A cysteine flanked by leucine and valine lies within a largely helical site on the target, a bacterial DUF3791 domain-containing protein. Variants of a 69-residue minibinder against this target are each compared with the parent sequence, meaning the best design up to that point. All structures and effects described here are predictions from a model, and none has been measured in the laboratory.

The target sequence is: MKESKIETTIGLCVVALSKFLMKKYSVLEEEAYQRLMEMELYELLLDTDTRLFLEPNEFLIQCCEIECDKGKETLYRFINAE

The starting binder sequence is: MNDALEEILDKILEAKNKFNKEFEKVIKKIEEDDDDDDEDFDEAAEEIFDRLFDPFQPLFNQFLEILRN

Here is the predicted structure of the unmutated complex.
């Protein structure tokens, strides 16, 4: 895939995760995005070698919830078991 | 104002959902063929992206501009 298409697809993932965080924490889009940018999942999403941007929204949301509730170490165990 | 942002977000989310549904179908076919490689997945993803997303690129750029502020 061209890099510009990958960047767009990552952006679509960010939207889905931001909407989830808005609901989970009852915050607006800007705060949800700021919280997401601080997460390990966001860094993994930007690392195109992971190909996480190709995963369904439901899987990415599950990853996001796991990191929020249980931390990044549990996230890595979950992703690696896939 | 917020209505416009919400409409943009909803369209973007729908576009990703459509992408994932089409990509899942292709993944299942590729996984049934034991000869596939990583390049096959990348080509499938790009083809689906081109069908579903290029028309939405300007809308997505509007959303990113809102987030930068």
């Amino acid at each position: 895939m061209k890099e510009s298409k990958i960047e767009t697809t990552i952006g679509l993932c960010v939207v889905a995760l931001s909407k989830f965080l808005m609901k989970k924490y009852s915050v607006l889009e800007e705060e949800a995005y700021q919280r997401l940018m601080e997460m390990e999942l966001y860094e993994l999403l930007l690392d195109t070698d992971t190909r996480l941007f190709l995963e369904p929204n439901e899987f990415l949301i599950q990853c996001c919830e796991i990191e929020c509730d249980k931390g990044k170490e549990t996230l890595y165990r979950f992703i690696n078991a896939e | 104002m917020n209505d416009a942002l919400e409409e943009i977000l909803d369209k973007i989310l729908e576009a990703k959902n459509k992408f994932n549904k089409e990509f899942e179908k292709v993944i299942k076919k590729i996984e049934e063929d034991d000869d596939d490689d990583d390049e096959d997945f990348d080509e499938a993803a790009e083809e689906i992206f081109d069908r579903l997303f290029d028309p939405f690129q300007p809308l997505f750029n509007q959303f990113l501009e809102i987030l930068r502020n």

Introduced into the first helix of this binder, K16R is a predicted setback for binding. The substitution keeps the positive charge but replaces a compact amine with a broad guanidinium group. Neither the starting design nor the variant can be placed reliably on the target, so contacts cannot explain the difference. Lysine is retained.

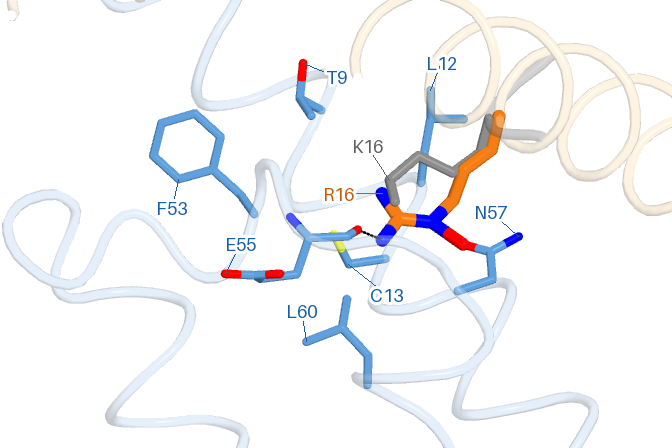
K16R, with the old side chain in gray, the new one in orange, and target residues including L12, C13, E55 and N57 in blue. Only one of the repeated predictions is pictured each time, with dashes for its possible hydrogen bonds; the discussion ignores those that don't recur across predictions.

For the F49L+Q57D variant, binding to the target probably deteriorates. Both substitutions lie in the second helix, where one removes an aromatic ring and the other adds a negative charge. The binding mode remains undefined, and neither can be singled out as the cause. The parent sequence is unchanged.

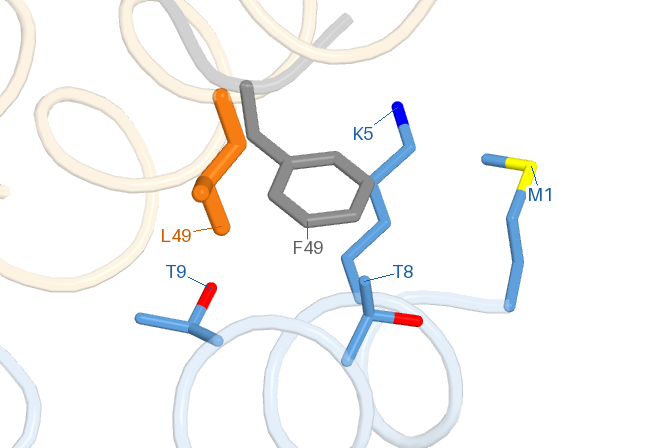
F49L beside target M1, K5, T8 and T9.

In the D38E+F53K+F60L variant, predicted recognition of the target improves over the parent sequence. With these changes to the second helix, the binder acquires a well-defined position, in which L60 rests against target T8 and G11, while E38 and K53 make no persistent contact. Leucine may fit the surface near the glycine more easily than phenylalanine, but its effect is not isolated. All three substitutions are carried forward.

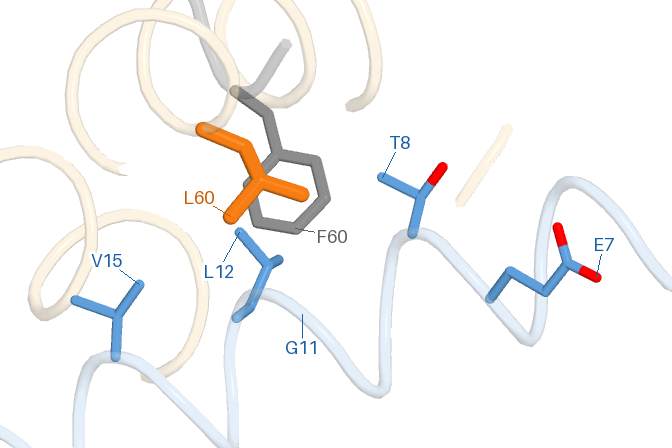
F60L beside target T8, G11, L12 and V15.

L60V may render the binder less potent than this new parent sequence. Valine still touches target G11, but meets L12 in place of T8. Its shorter reach and lower helix propensity are both plausible reasons for the predicted loss, and leucine stays.

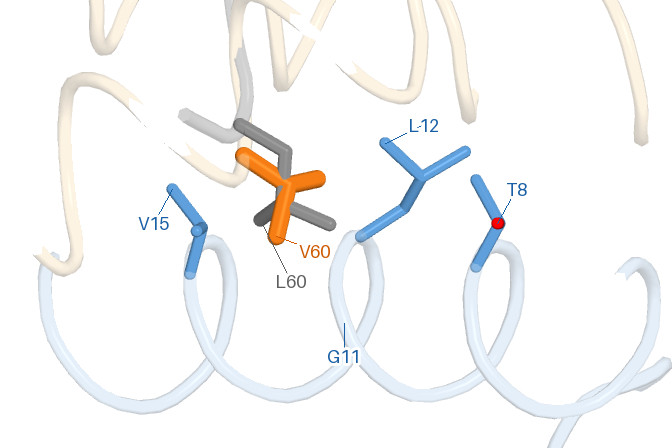
L60V with target T8, G11, L12 and V15.

Under K16H, the interface is expected to become much weaker. In the parent sequence, K16 lies against target L12, C13 and N57, and hydrogen bonds to N57 and the backbone of E55. With histidine, the binder has no reliable placement. A short, mostly neutral ring presumably cannot replace a flexible chain that crosses a nonpolar surface to deliver a charged donor. The variant is discarded.

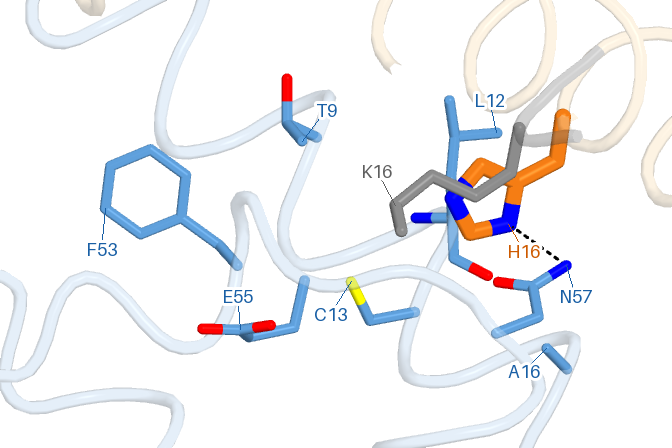
K16H among target L12, C13, E55 and N57.

The model estimates that A45E+N69L greatly diminishes binding. Beforehand, A45 in the second helix grazes target M1 and L54, and N69 at the binder's C-terminus hydrogen bonds to target E30. Afterwards the complex is poorly defined. A carboxylate beside nonpolar residues, the loss of the terminal hydrogen bond, or both could be responsible. Neither substitution is kept.

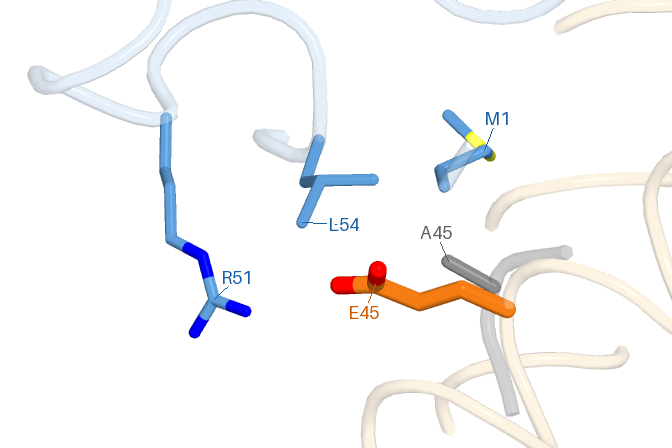
A45E near target M1, R51 and L54.

Introduced into the second helix, F56L is a setback for modelled binding. The phenylalanine sits against target L12, whereas the leucine variant has no dependable binding mode. Since both side chains are hydrophobic, the size or flat face of the ring seems to matter. F56 remains.

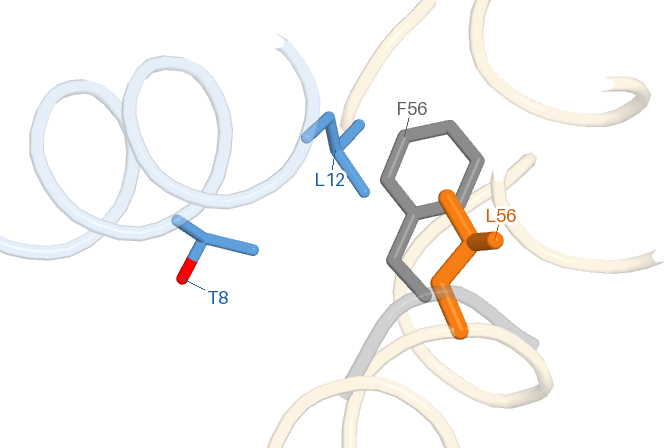
F56L beside target T8 and L12.

For the N69E variant, binding probably persists about unchanged. The hydrogen bond from N69 to target E30 disappears, and glutamate finds no lasting partner. This terminal contact therefore appears dispensable, which casts suspicion on A45E in the earlier pair, although N69L is not examined alone. The parent sequence keeps asparagine.

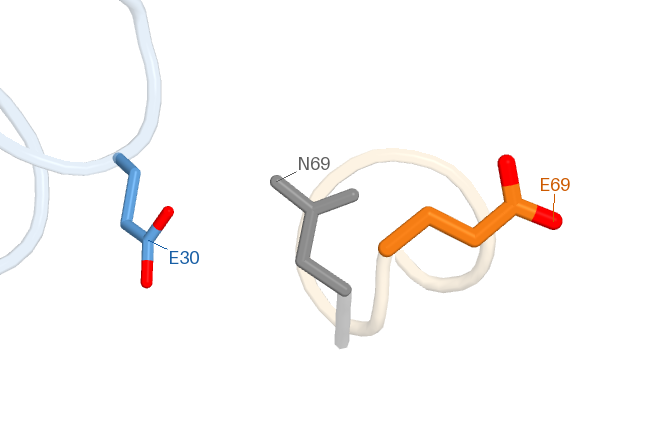
N69E beside target E30.

In the L13I variant, computed recognition of the target is better than in the parent sequence. Isoleucine, in the first helix, preserves leucine's packing against target A16 and K19 but no longer touches N57. Elsewhere, binder L9 gains contact with target K19 and binder F56 with target T8, while binder K16 loses its hydrogen bond to target N57. The branched side chain may let both helices settle more favorably. L13I is carried forward.

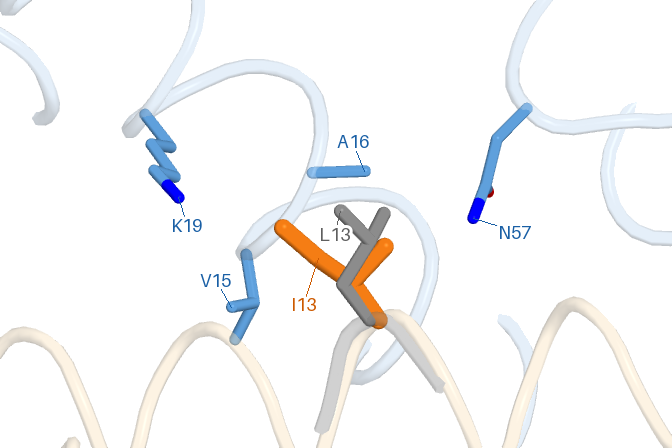
L13I with target V15, A16, K19 and N57.

K16N is predicted to render the binder far less potent than the parent sequence. Lysine here still contacts target L12, C13 and N57 and bonds to the E55 backbone, but the asparagine variant cannot be positioned with confidence. Asparagine can donate hydrogen bonds, yet is short and uncharged. Together with the arginine and histidine results, this suggests that the site favors both the reach and the small charged tip of lysine, which is retained.

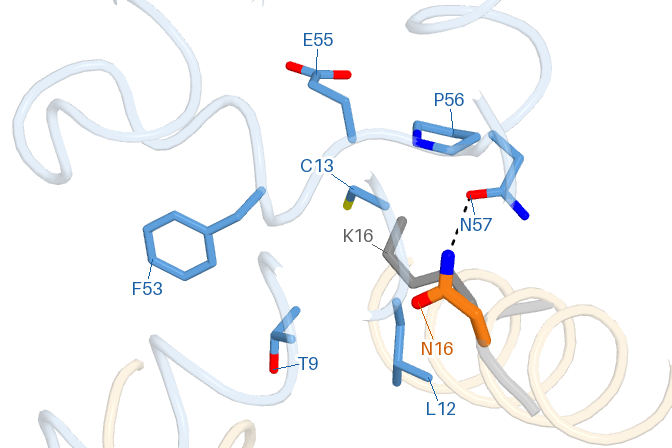
K16N among target L12, C13, E55 and N57.

Under E46W+F49Q+L67K, the modelled interface becomes much weaker. Along the parent's second helix, E46 forms a salt bridge with target K5, F49 covers target M1, K5 and T8, and L67 lies against target E29, E30 and Y33. The variant has no well-defined position. It removes a charge pair and makes hydrophobic positions polar at the same time, so the damage cannot be apportioned. All three substitutions are dropped.

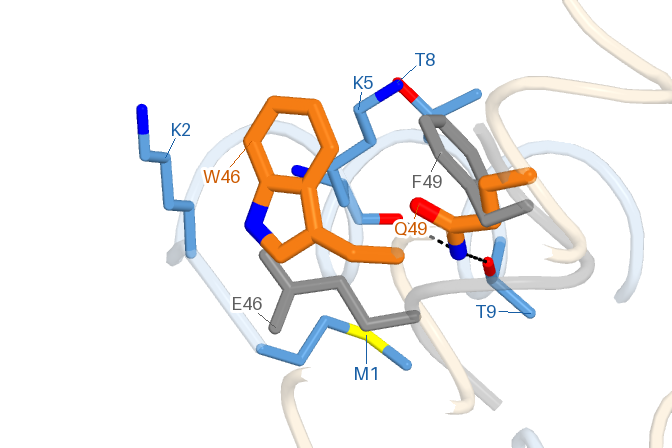
E46W and F49Q with target M1, K2, K5, T8 and T9.

The model estimates that L9M+F63Y boosts binding. In the first helix, methionine keeps leucine's contacts with target V15, K19 and M22 and extends to S18 and E29. In the second, tyrosine preserves the ring's contact with target V15 and adds packing and a hydrogen bond to E29. These gains apparently outweigh the loss of the bond from binder Q57 to target T8, and of packing by binder L60 and I66 on target G11 and E29, respectively. Both substitutions enter the parent sequence, their separate contributions unknown.

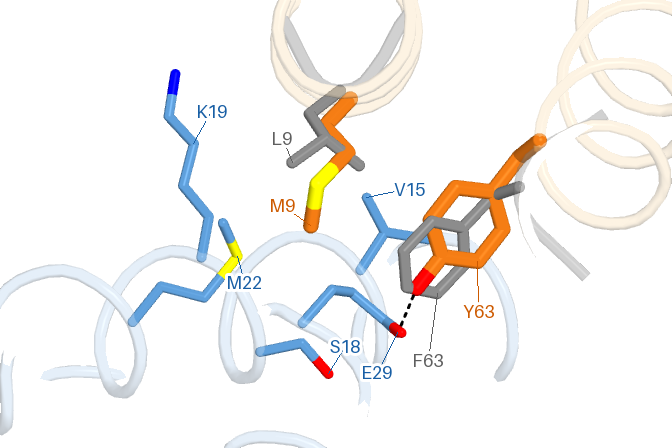
L9M and F63Y with target V15, S18, K19, M22 and E29.

Introduced into this binder, E46F is a predicted step backward. Glutamate touches target M1 and pairs with the charge of K5, whereas phenylalanine lies against target K2, K5 and I6 without a salt bridge. Binder F49 also loses contact with target M1. Although binder K16 and Q57 recover their hydrogen bonds to target N57 and T8, the charge pair seems to be worth more, and E46 stays.

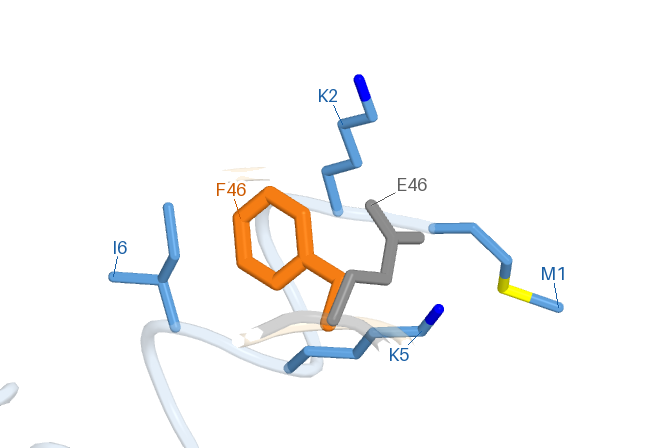
E46F beside target M1, K2, K5 and I6.

For the E46D+F56G variant, binding probably declines. Aspartate touches target M1 and bonds to its backbone, but lacks the salt bridge to K5, suggesting that length matters as well as charge. Glycine only brushes target T8 and L12, which F56 covers, and may also loosen the helix. Renewed contacts from binder Q57 and L60 to target T8 and G11 do not appear to compensate. Either substitution could account for the result, and neither is kept.

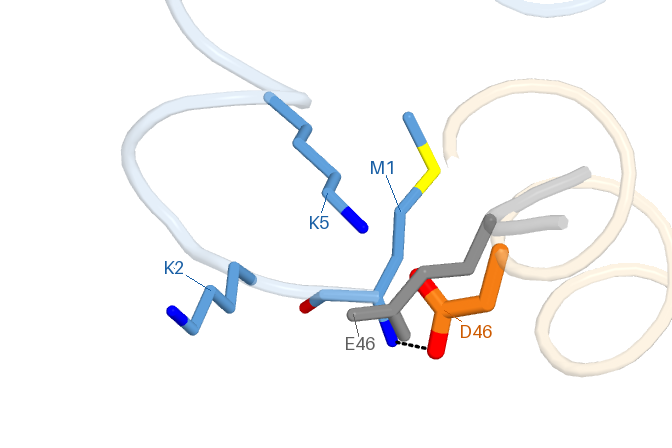
E46D beside target M1, K2 and K5.

In the M1S+F56A+Y63K variant, predicted recognition is poorer than in the parent sequence. Serine gives up a marginal contact between the binder's N-terminus and target L28. K63 still touches target V15 and E29, with a salt bridge to E29 replacing the hydrogen bond, while A56 retains target L12 but loses T8. Removal of the F56 ring is a plausible cause, given F56L, but is not isolated here. The variant is set aside.

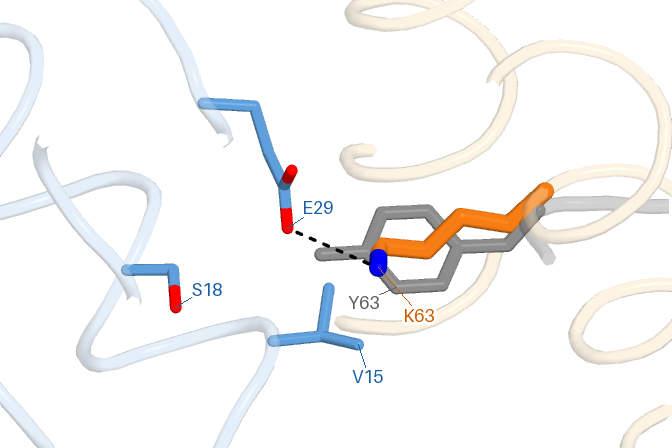
Y63K with target V15, S18 and E29.

N20V is expected to leave the binder about as potent as the parent sequence. N20, in the first helix, hydrogen bonds to the backbone of target L54 and E55 and rests on P56; valine keeps only the P56 contact. Binder K16 meanwhile leaves target T9 and gains bonds to target N57 and the F53 backbone, which may offset the loss. Asparagine is retained.

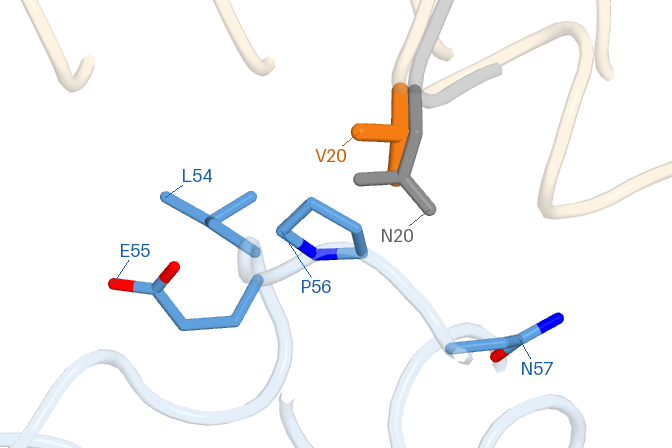
N20V beside target L54, E55, P56 and N57.

Under N17T, the interface is predicted to become stronger. Asparagine at this first-helix position hydrogen bonds to target N57, whereas threonine scarcely reaches it. The contacts do not explain the improvement, though they show that a modelled hydrogen bond need not be worth preserving. N17T joins the parent sequence.

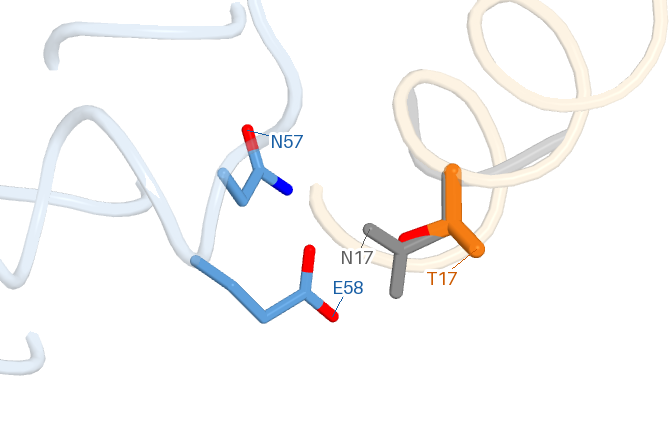
N17T near target N57 and E58.

The model estimates that F19Q sharply diminishes binding. Binder F19, in the first helix, packs against target L54, while glutamine instead hydrogen bonds to target T9. The new bond probably cannot repay the loss of hydrophobic contact and the cost of removing water from an amide. Phenylalanine stays.

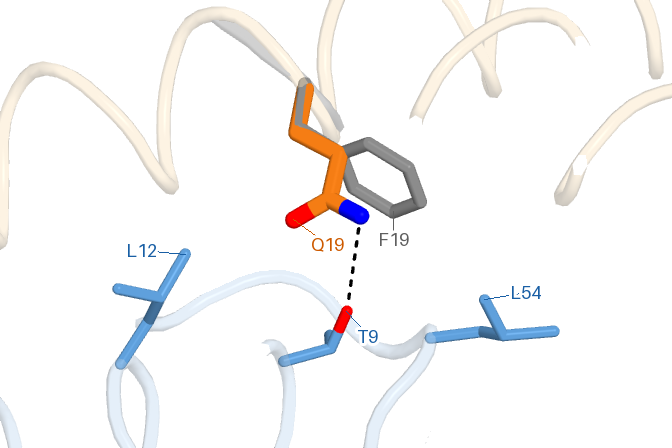
F19Q with target T9, L12 and L54.

Introduced into the current parent sequence, F49L+Q57D is a large setback for predicted binding. This pair, seen earlier in the starting design, can now be read from its contacts. Leucine keeps target M1 and K5 but loses the ring's contact with T8, and binder K16 loses contact with target T9. Position 57 only skims target T8 as either residue. Reduced packing is a reasonable explanation, although a penalty from the new charge cannot be excluded. The pair is not adopted.

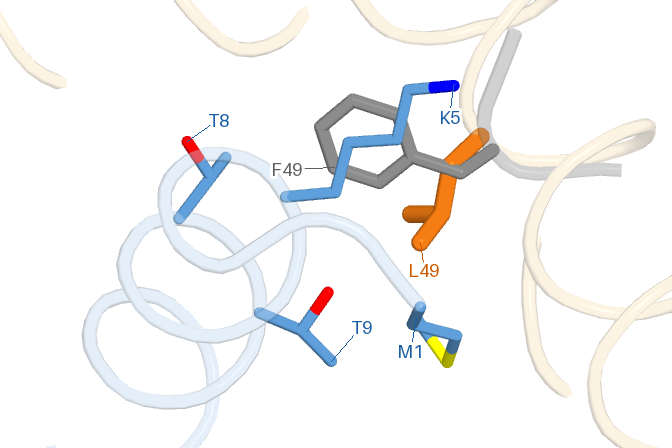
F49L with target M1, K5, T8 and T9.

The best design overall carries L9M+L13I+N17T+D38E+F53K+F60L+F63Y. It is predicted to bind far better than the starting design, through a confidently modelled interface.

Its sequence is: MNDALEEIMDKIIEAKTKFNKEFEKVIKKIEEDDDDDEEDFDEAAEEIFDRLKDPFQPLLNQYLEILRN

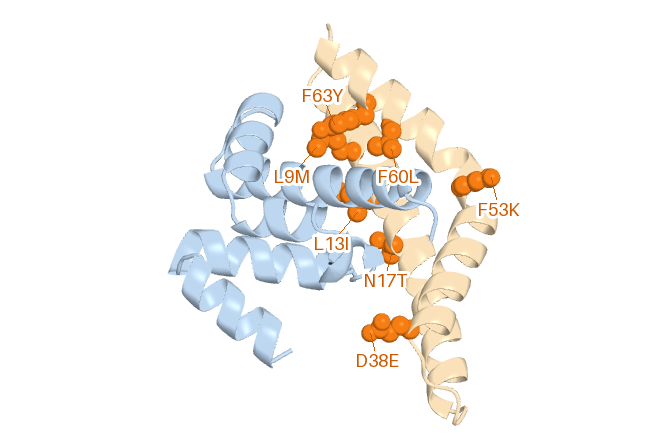
The final complex, with the target in pale blue, the binder in pale orange, and side chains that differ from the start as orange spheres.

Against this target, the predictions favor two helices presenting a hydrophobic face edged with acidic residues. On the binder's first helix, lysine at position 16 is preferred to every alternative examined, crossing target L12 and C13 to reach the E55 backbone. Isoleucine suits position 13, against target A16 and K19, and threonine suits position 17. A long nonpolar side chain at position 9 spans target V15 to M22, and binder F19 and F23 cover target L54.

On the second helix, the predictions favor aromatic rings at positions 49 and 56 and leucine at 60, along the target surface from M1 to L12. Tyrosine at 63, favored jointly with M9, bonds to target E29, and glutamate at 46 has the charge and reach to pair with target K5. The final model also pairs binder D10 with target K19, binder D50 with target K5, and binder E38 and D42 with target R51, although no variant isolates these salt bridges. Binder positions 20 and 69 tolerate the loss of their hydrogen bonds. The changes to avoid, by these predictions, are replacing binder K16, giving up the salt bridge from E46, shortening L60, making the aromatic positions 19, 49 and 56 smaller or polar, and, less certainly, placing a negative charge at position 45.